# Mutating an antibody Fv against the repressor NsrR

The target, HTH-type transcriptional repressor NsrR: MLITRETDYALRILRALAPGSCLTVGEIAEKESLPHKFTYKIMKKLEKAGIIRIIRGVNGGCQLDTDLHGVSLYDLVNAVEANARLAACMTADYQCEWRDKNGSPCNVHGQLAKVQLAIDREFRSRSLYWVLFGD

The starting Fv: VH: EVQLVQSGAEVKKPGSSVKVSCKASGGSSHYYVDSWVRQAPGQGLEWMGVITSRIGRTNYAQKFQGRVTITADESTSTAYMELSSLRSEDTAVYYCARYVFEPGYGTPKTYWGQGTLVTVSS VL: NFMLTQPHSVSESPGKTVTISCTRSSGAYFSLTIQWYQQRPGSAPTTVIYYNDDRMSGVPDRFSGSIDSSSNSASLTISGLKTEDEADYYCQSTYGGRIVLVFGGGTKLTVL

The predicted pose of the binder on its target:
């Protein structure tokens, strides 16, 4: 699946953090009506991508570590989704039995690659700030 | 279109400091990141650090941590890079580059200053 | 942190096509975004490609960028080579929400 609940929940987490607040997992989950267990999981992916930082300790929380004007939907999707590809043949190390057997380029792969590039361009076209709040 | 104009060439002695300015004009931007990059004679481009617009977050390359300070004055549209404890190997052309994010767009365009030659000689 | 690797030099004849590669080291999970810069001798760099495949204003359409996320690589392709294209070419990417910048080592293009 190109986009899953991972992206949706990530966008909601970033919406909660957009004012610049430092919020706990519980505060984010309550504010955005998110499952508590998934909120922390997605926060870890966002931290690994450098989009947020997690401050540990009793007075800790989560806050933005970048400006949302400088992050695209493309950046977010690739940070939180396990596979942001249209089809299996778009992934690294995919072995196509048809191509191995026929020894020639696959036109279906070529056409799907063009569609994937168009999707990637659309995801790059908007900042996360724009996606969340508009102009 | 953004234009970046840097301060003039400088000759410095080892152990001193240099502060290079970079003034921006033209264009309109919600968000940008100013980067400093240097190029020693015959060498490639070497990243030194950045400062972000709005909140002014800085990040420095490990090689320059402790010697470089990047600042900005948004009221004059000017960024500054100061390099201390100069050595002869710091002789280079120093460039500013601005990564400009047009409103609503997530793809930055990069604009370059003309460069500032800093020569460190005894 | 990651590195960007470019060939040290490439050469090709006028009118031909050249491709300059830029490969990101393994371990990066952040999306690959590449800028391409041209630097003629004695001049400041200028941007030719600013987001994988978007040309900067005034750049001829014989310059094109592409990216292959599956191989962690990007390419700058210059068709219809002209002697004026002789320059150093740098790829550049980012990490950490665009506040860590990484430059390739540069590729000297010679047009013979």
């Amino acid at each position: 699946m190109l986009i899953t609940r991972e992206t949706d929940y990530a966008l909601r987490i970033l919406r909660a953090l957009a004012p610049g607040s430092c919020l706990t997992v519980g505060e984010i989950a309550e504010k955005e009506s998110l499952p508590h267990k998934f909120t922390y999981k997605i926060m870890k992916k966002l931290e690994k991508a450098g989009i947020i930082r997690i401050i540990r300790g009793v007075n800790g929380g989560c806050q933005l570590d970048t400006d949302l004007h400088g992050v695209s939907l493309y950046d977010l999707v690739n940070a939180v989704e396990a596979n942001a590809r249209l089809a299996a043949c778009m992934t690294a190390d995919y072995q196509c039995e048809w191509r191995d057997k026929n020894g020639s380029p696959c036109n279906v792969h070529g056409q799907l690659a063009k569609v994937q590039l168009a999707i990637d361009r659309e995801f790059r076209s908007r900042s996360l700030y724009w996606v969340l709040f508009g102009d | 279109e953004v234009q970046l104009v840097q301060s003039g060439a400088e000759v410095k002695k080892p152990g001193s400091s240099v502060k290079v300015s970079c003034k921006a004009s033209g264009g309109s931007s919600h968000y940008y990141v100013d980067s400093w990059v240097r190029q020693a004679p015959g060498q490639g481009l070497e990243w030194m650090g950045v400062i972000t617009s709005r909140i002014g977050r800085t990040n420095y390359a490990q090689k320059f941590q402790g010697r470089v300070t990047i600042t900005a004055d948004e009221s004059t549209s000017t960024a500054y890079m100061e390099l201390s404890s100069l050595r002869s190997e710091d002789t280079a052309v120093y460039y500013c580059a601005r990564y400009v994010f047009e409103p609503g767009y997530g793809t930055p365009k990069t604009y370059w200053g003309q460069g500032t030659l800093v020569t460190v000689s005894s | 942190n990651f590195m960007l690797t470019q060939p040290h030099s490439v050469s090709e004849s006028p009118g031909k096509t050249v491709t300059i590669s830029c490969t990101r080291s393994s371990g990066a999970y952040f999306s690959l975004t590449i800028q391409w810069y041209q630097q003629r001798p004695g001049s400041a760099p200028t941007t030719v490609i600013y987001y994988n495949d978007d040309r900067m204003s005034g750049v001829p359409d014989r310059f094109s960028g592409s990216i292959d996320s599956s191989s962690n690589s990007a390419s700058l392709t210059i068709s219809g080579l002209k002697t004026e294209d002789e320059a150093d070419y740098y790829c550049q990417s980012t990490y950490g929400g665009r506040i860590v910048l990484v430059f390739g080592g540069g590729t000297k293009l010679t047009v013979l």

The site took in the target's Glu47 to Arg53 segment, a loop from Asp65 to Ser72 with the helix after it, and another helix bearing Leu117, Arg121 and Arg124 that led into Arg126 and Ser127. Binder residues are labelled heavy or light, and unlabelled residues belong to NsrR. Numbering is sequential along each chain and follows no antibody scheme.

Nothing here was measured: both the structures and the outcomes were computed. Each mutant was built on, and compared with, the best design so far, which I call the template.

## 1. Heavy G106A

With heavy G106A in the binder, affinity for NsrR was predicted to rise sharply. The CDR-H3 glycine had only grazed Ser72 and the Arg124 to Ser127 stretch. Alanine packed against Ser72 and Ser127 and made a backbone-to-backbone hydrogen bond with Ser125. Heavy Tyr105 also engaged Arg126, and heavy Ile55 met Thr66. The methyl group probably filled a small gap while steadying a flexible loop. This mutant became the template.

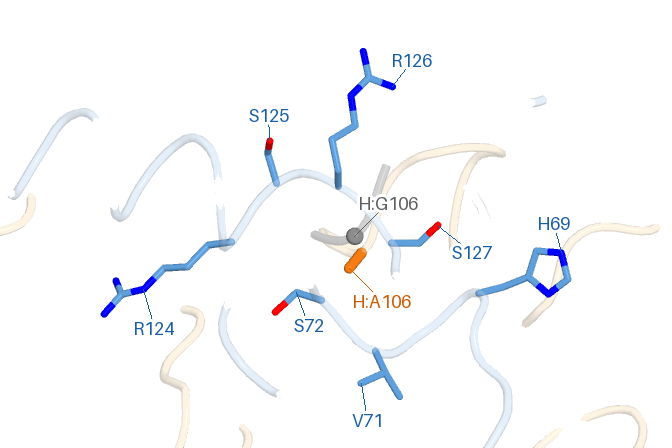
Heavy G106A, with the old side chain in gray, the new one in orange and target residues, including Ser72, Ser125 and Ser127, in blue. Dashes in these pictures mark polar contacts in a single prediction; the text counts only contacts that most of the models share.

## 2. Heavy I55H

Versus the template, heavy I55H was predicted to bind worse. Isoleucine at this CDR-H2 position had rested on Thr66, whereas histidine gave that up and only brushed Asp67. A flat, polar ring was presumably a poor substitute for a branched hydrocarbon against the threonine.

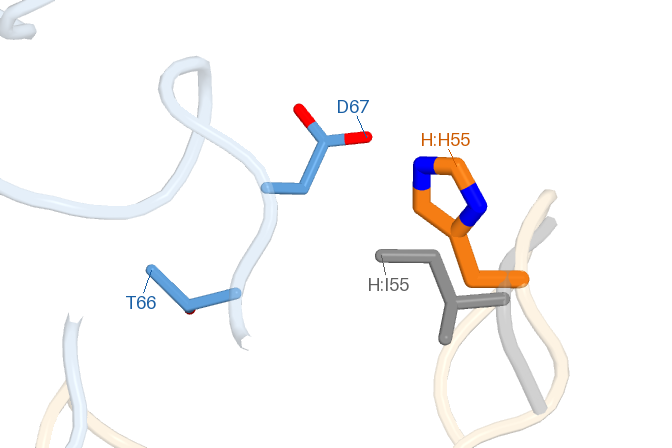
Heavy I55H beside target Thr66 and Asp67.

## 3. Heavy A106Q

Computed affinity following heavy A106Q turned out much lower. Glutamine kept the alanine's contacts, added packing against Gly70, Val71 and Arg126, and hydrogen bonded to the His69 backbone. However, heavy Arg54 lost its hydrogen bond to His69, heavy Phe101 came off Gly70, and light Ser31 left Tyr74. My reading is that there was room for a methyl group, and the longer side chain made its contacts at the expense of other residues.

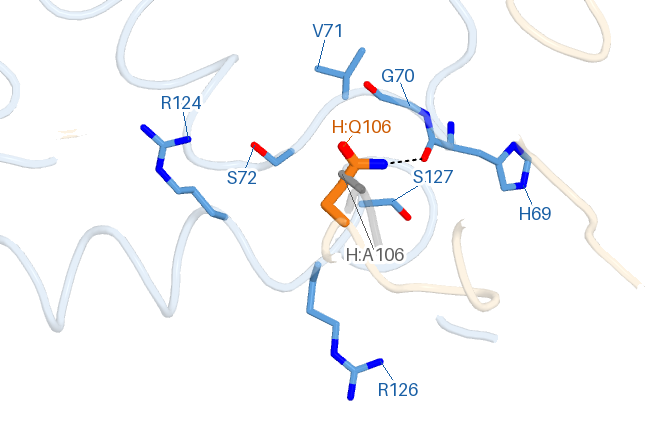
Heavy A106Q among target His69 to Ser72, Arg126 and Ser127.

## 4. Light F30Y

Carrying light F30Y, the Fv was predicted to be a weaker binder than the template. The CDR-L1 phenylalanine had made only glancing contact with Asn78, while tyrosine packed against both Tyr74 and Asn78. That extra packing did not explain the loss. One possibility is that the hydroxyl gave up water without finding a hydrogen bond partner on the target.

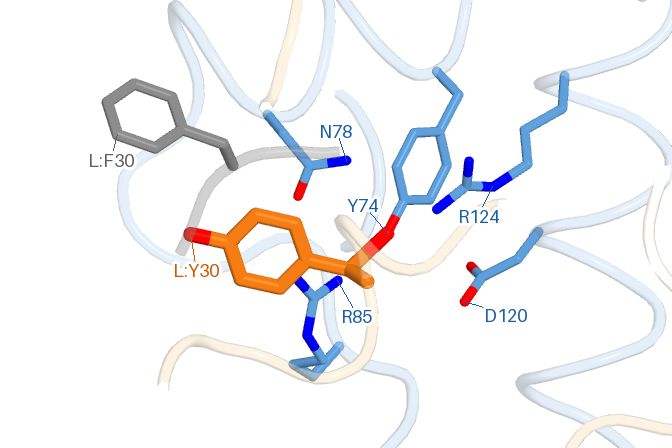
Light F30Y near target Tyr74 and Asn78, with the old binder overlaid on the new pose.

## 5. Light R98N

Light R98N, compared with the template, was predicted to reduce affinity. The CDR-L3 arginine had lain against Gly50, but asparagine found no lasting contact with NsrR. The backbone hydrogen bond between neighbouring light Gly97 and Ala49 went too, and new hydrogen bonds from heavy Arg57 and light Thr33 did not compensate. Arginine's reach likely helped hold this loop against the target.

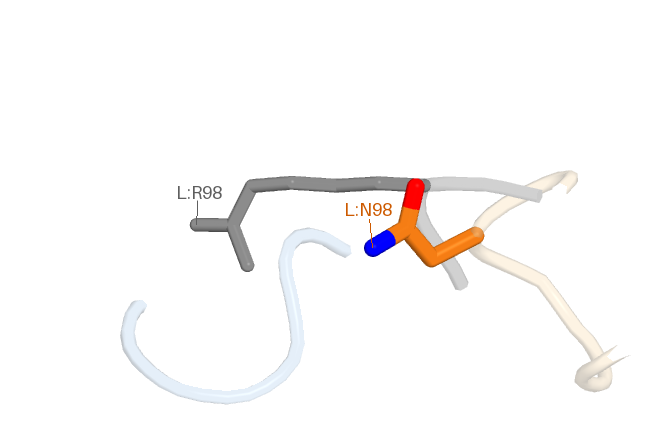
Light R98N, with the old binder overlaid on the new pose and no target residue close enough to draw.

## 6. Heavy I55T

When the binder carried heavy I55T, its modelled affinity fell. Threonine is branched like isoleucine but shorter and more polar, and it held on to neither Thr66 nor any other target residue. The light Gly97 bond to Ala49 was also lost. Together with the histidine result, this suggested that the position needed a nonpolar side chain long enough to reach Thr66.

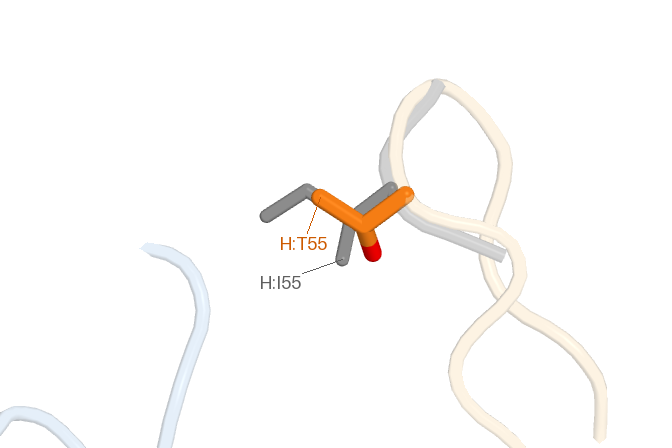
Heavy I55T, with the old binder superimposed on the new pose and no target residue within drawing range.

## 7. Light D53I

Versus the template, light D53I was expected to bind about equally well. The CDR-L2 aspartate had formed a salt bridge with Arg121, and isoleucine packed against that same residue instead. Elsewhere, light Thr33 gained a hydrogen bond to Arg124 and light Ser31 came off Tyr74. These exchanges apparently balanced, so the charge looked dispensable. With no gain, the template kept its aspartate.

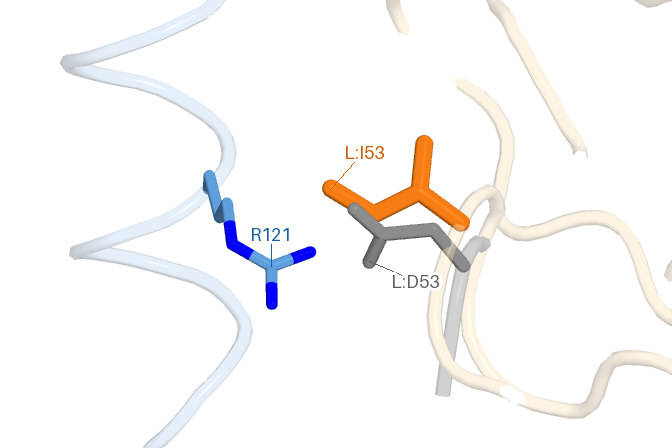
Light D53I next to target Arg121.

## 8. Heavy Y31R

Predicted affinity following heavy Y31R came out far lower. The CDR-H1 tyrosine had spread across Asp67, His69 and Gly70. Arginine engaged only His69, through packing and a hydrogen bond to its backbone, and the Fv shifted on the target. Heavy Arg54 lost its links to Asp67 and His69, and heavy Ile55 left Thr66. The broad aromatic ring seemed to help seat the heavy chain on this loop, which a flexible, charged side chain did less well.

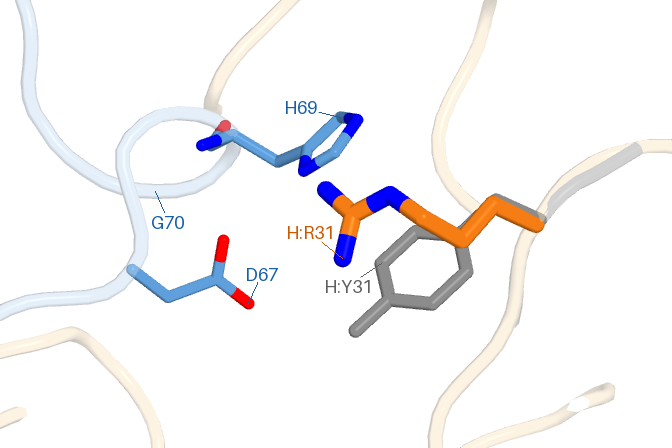
Heavy Y31R at target Asp67, His69 and Gly70, with the old binder overlaid on the new pose.

## 9. Light G97Y

Carrying light G97Y, the Fv was predicted to bind much as the template did. The CDR-L3 glycine's backbone hydrogen bond with Ala49 gave way to tyrosine packing against Ile51, Val71 and Asp75, while light Arg98 came away from Gly50. There was evidently space for a large ring, but its packing may only have repaid what was lost. The mutation was not kept.

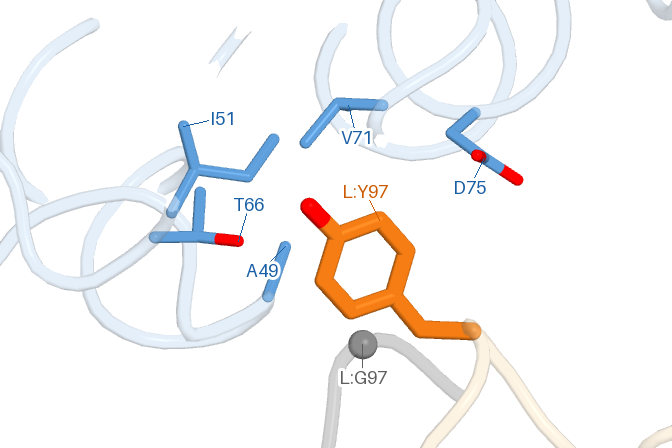
Light G97Y near target Ala49, Ile51, Val71 and Asp75, with the old binder superimposed on the new pose.

## 10. Heavy Y105L

Heavy Y105L, compared with the template, was predicted to lower affinity. The CDR-H3 tyrosine had both packed against Arg126 and hydrogen bonded to it. Leucine merely skimmed His69 and Ser125 to Ser127, and the light chain's contacts with Ala49 and Gly50 also lapsed. Tyrosine offers arginine an aromatic face and a polar tip, and hydrophobic bulk alone apparently could not replace them.

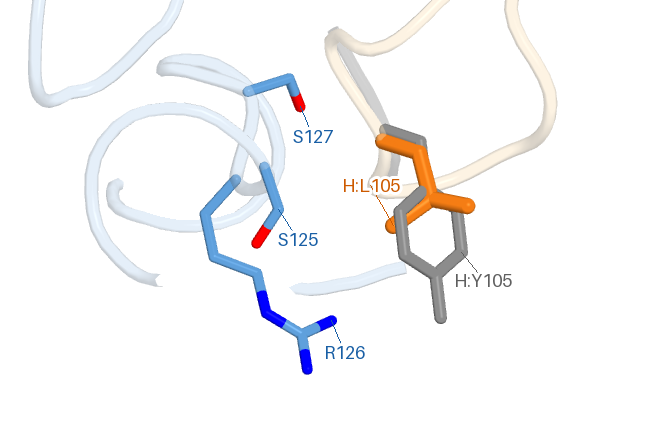
Heavy Y105L beside target Ser125, Arg126 and Ser127.

## 11. Heavy Y105S

With heavy Y105S in place, affinity was expected to fall steeply. Serine lost Arg126 altogether and made only faint contact with His69, Ser125 and Ser127. The same light chain contacts disappeared as with leucine. A hydroxyl on so short a side chain probably could not reach the arginine, which leucine had at least approached.

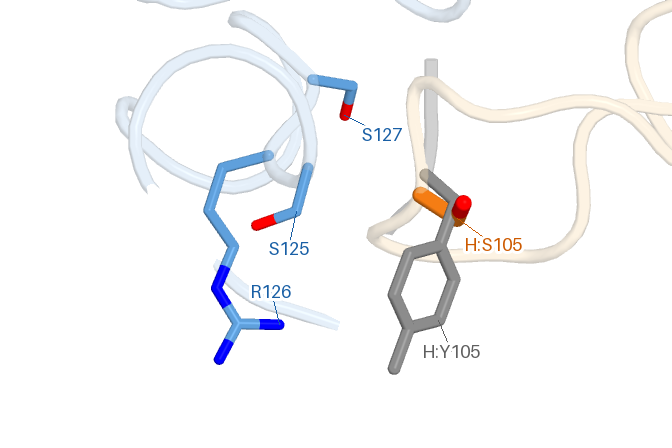
Heavy Y105S with target Ser125 to Ser127.

## 12. Heavy R57N

Versus the template, heavy R57N bound about equally well in the predictions. The CDR-H2 arginine had made a salt bridge with Asp65 while sitting near the positive charge of Arg53. Asparagine hydrogen bonded to the side chain and backbone of Asp65. Giving up an attraction and a repulsion together, while still holding Asp65, plausibly left little net change. The template stayed as it was.

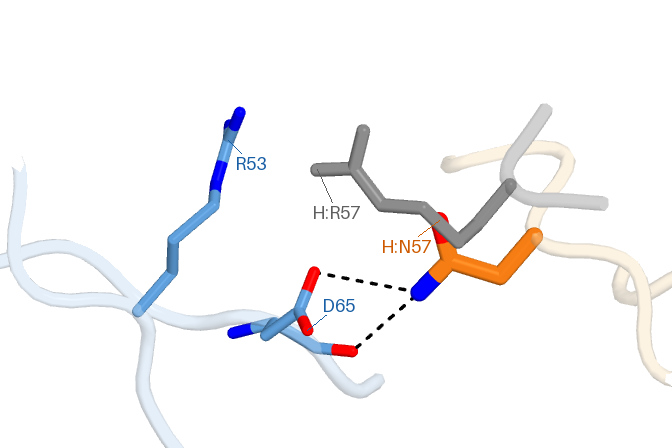
Heavy R57N with target Arg53 and Asp65.

## 13. Heavy Y105E

Modelled affinity following heavy Y105E turned out much lower. Glutamate might seem a natural partner for Arg126, but it lost the tyrosine's hold on that residue, formed no salt bridge, and only grazed His69, Ser125 and Ser127. Light Arg98 paired with Asp75, while the Ala49 and Gly50 contacts went again. Across the replacements, nonpolar bulk seemed to soften the loss of the ring more than polarity or charge did.

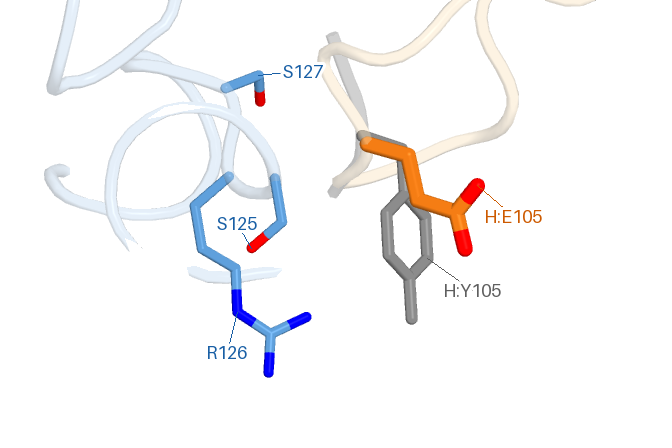
Heavy Y105E near target Ser125, Arg126 and Ser127.

## 14. Light G97P

Carrying light G97P, the Fv was predicted to be a stronger binder than the template. Proline traded the glycine's backbone bond with Ala49 for packing against Ile51 and Asp75, and light Arg98 gained hydrogen bonds to the backbones of Glu47 and Lys48. Tyrosine had also reached Ile51 and Asp75, without benefit, so the advantage probably lay in proline restraining the loop in a shape that suited the adjacent arginine. This mutant became the template, with heavy G106A retained.

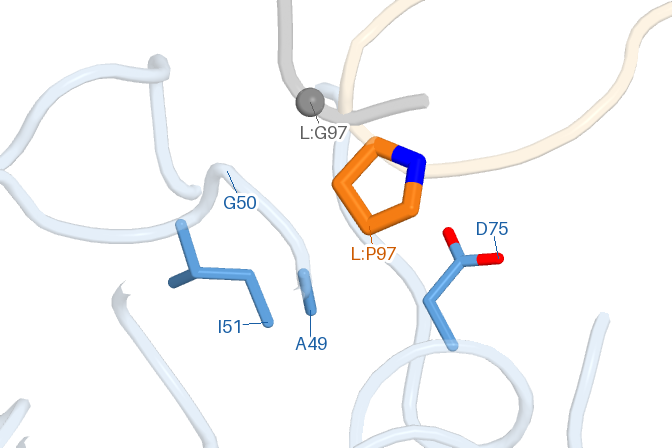
Light G97P beside target Ala49, Gly50, Ile51 and Asp75.

## 15. Light S31F

Light S31F, compared with the template, was predicted to roughly preserve affinity. The CDR-L1 serine had hydrogen bonded to Tyr74 and, through its backbone, to Arg124. Phenylalanine kept the backbone bond and lay along Leu117, Asp120, Arg121 and Arg124. That packing may have been offset by the loss of the Tyr74 bond or by the cost of covering charged residues. Light Asp54 also lost its salt bridge with Arg121. The serine stayed.

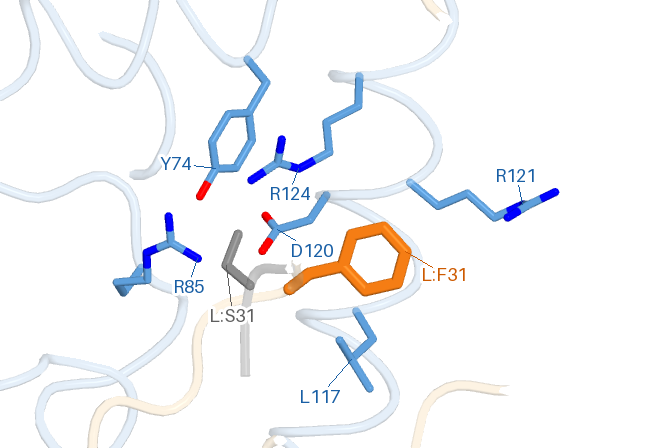
Light S31F among target Tyr74, Leu117, Asp120, Arg121 and Arg124.

## 16. Light D54K

Once the binder carried light D54K, its computed affinity rose. This CDR-L2 mutation replaced a salt bridge to Arg121 with a positive charge near that arginine, so the direct contacts did not account for the gain. Light Thr33 did pick up packing against Arg124, and light Asp53 still paired with Arg121. A small adjustment along this helix may have outweighed the repulsion, though that is a guess. The mutation was carried into the template.

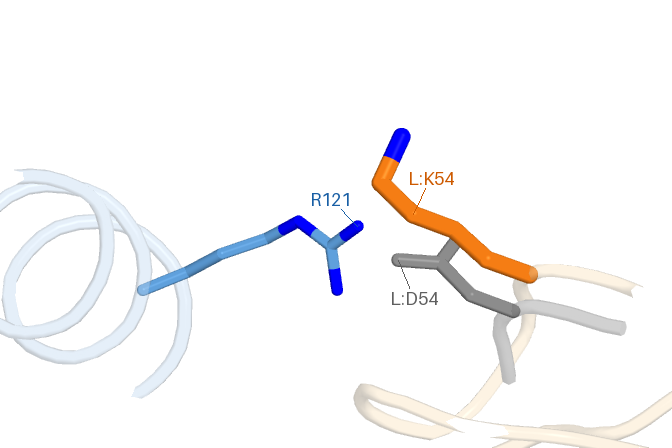
Light D54K next to target Arg121.

## 17. Light Y29I

Predicted affinity following light Y29I came out lower. In the template, this CDR-L1 tyrosine had hydrogen bonded to Arg85 and Asp120 while nestling against Arg85, Met90, Gln116 and Leu117. Isoleucine kept no stable contact, and new packing by light Phe30 and light Tyr51 did not make up the difference. This partly charged, partly nonpolar patch likely suited a long ring with a polar tip. The tyrosine was retained.

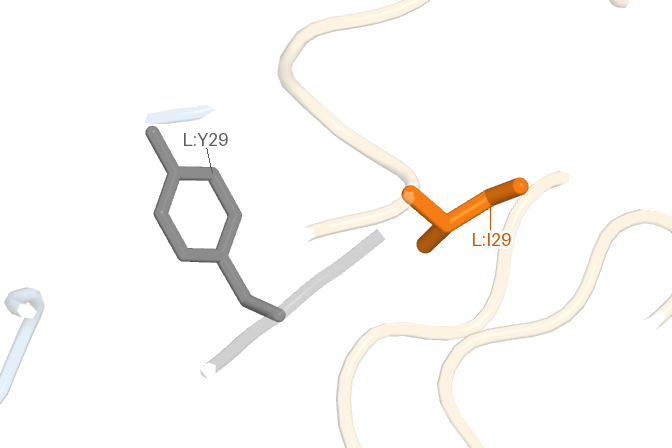
Light Y29I, with the old binder overlaid on the new pose and no target residue near enough to show.

## The best design and what NsrR wanted

The best design combined heavy G106A with light D54K/G97P and was predicted to bind far better than the starting Fv, with a confidently modelled interface.

Its sequence: VH: EVQLVQSGAEVKKPGSSVKVSCKASGGSSHYYVDSWVRQAPGQGLEWMGVITSRIGRTNYAQKFQGRVTITADESTSTAYMELSSLRSEDTAVYYCARYVFEPGYATPKTYWGQGTLVTVSS VL: NFMLTQPHSVSESPGKTVTISCTRSSGAYFSLTIQWYQQRPGSAPTTVIYYNDKRMSGVPDRFSGSIDSSSNSASLTISGLKTEDEADYYCQSTYGPRIVLVFGGGTKLTVL

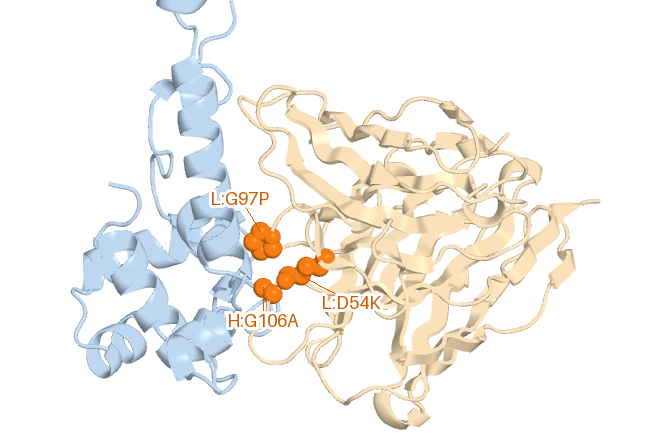
The whole final complex, with the target in pale blue, the binder in pale orange and the side chains that differ from the start as orange spheres.

On the heavy chain, the predictions favored tyrosine at 31 across the Asp67 to Gly70 loop, tyrosine at 105 against Arg126, and nonpolar isoleucine at 55 against Thr66. Heavy position 106 did best with alanine, whose small side chain fitted against Ser72 and Ser127 while its backbone bonded to Ser125.

On the light chain, they favored tyrosine at 29 for the patch around Arg85 and Asp120, phenylalanine over tyrosine at 30, and proline at 97 followed by a long arginine at 98 for the Glu47 to Ile51 segment. Lysine outranked aspartate at light 54, for unclear reasons. Heavy 57, light 31 and light 53 each tolerated the one very different side chain tried there.

The changes to avoid, going by these predictions, were replacing those tyrosines with nonaromatic residues, crowding heavy 106, making heavy 55 polar and shortening light 98. Extra contacts and complementary charges were unreliable guides by themselves, and were worth judging alongside what the rest of the interface gained or lost.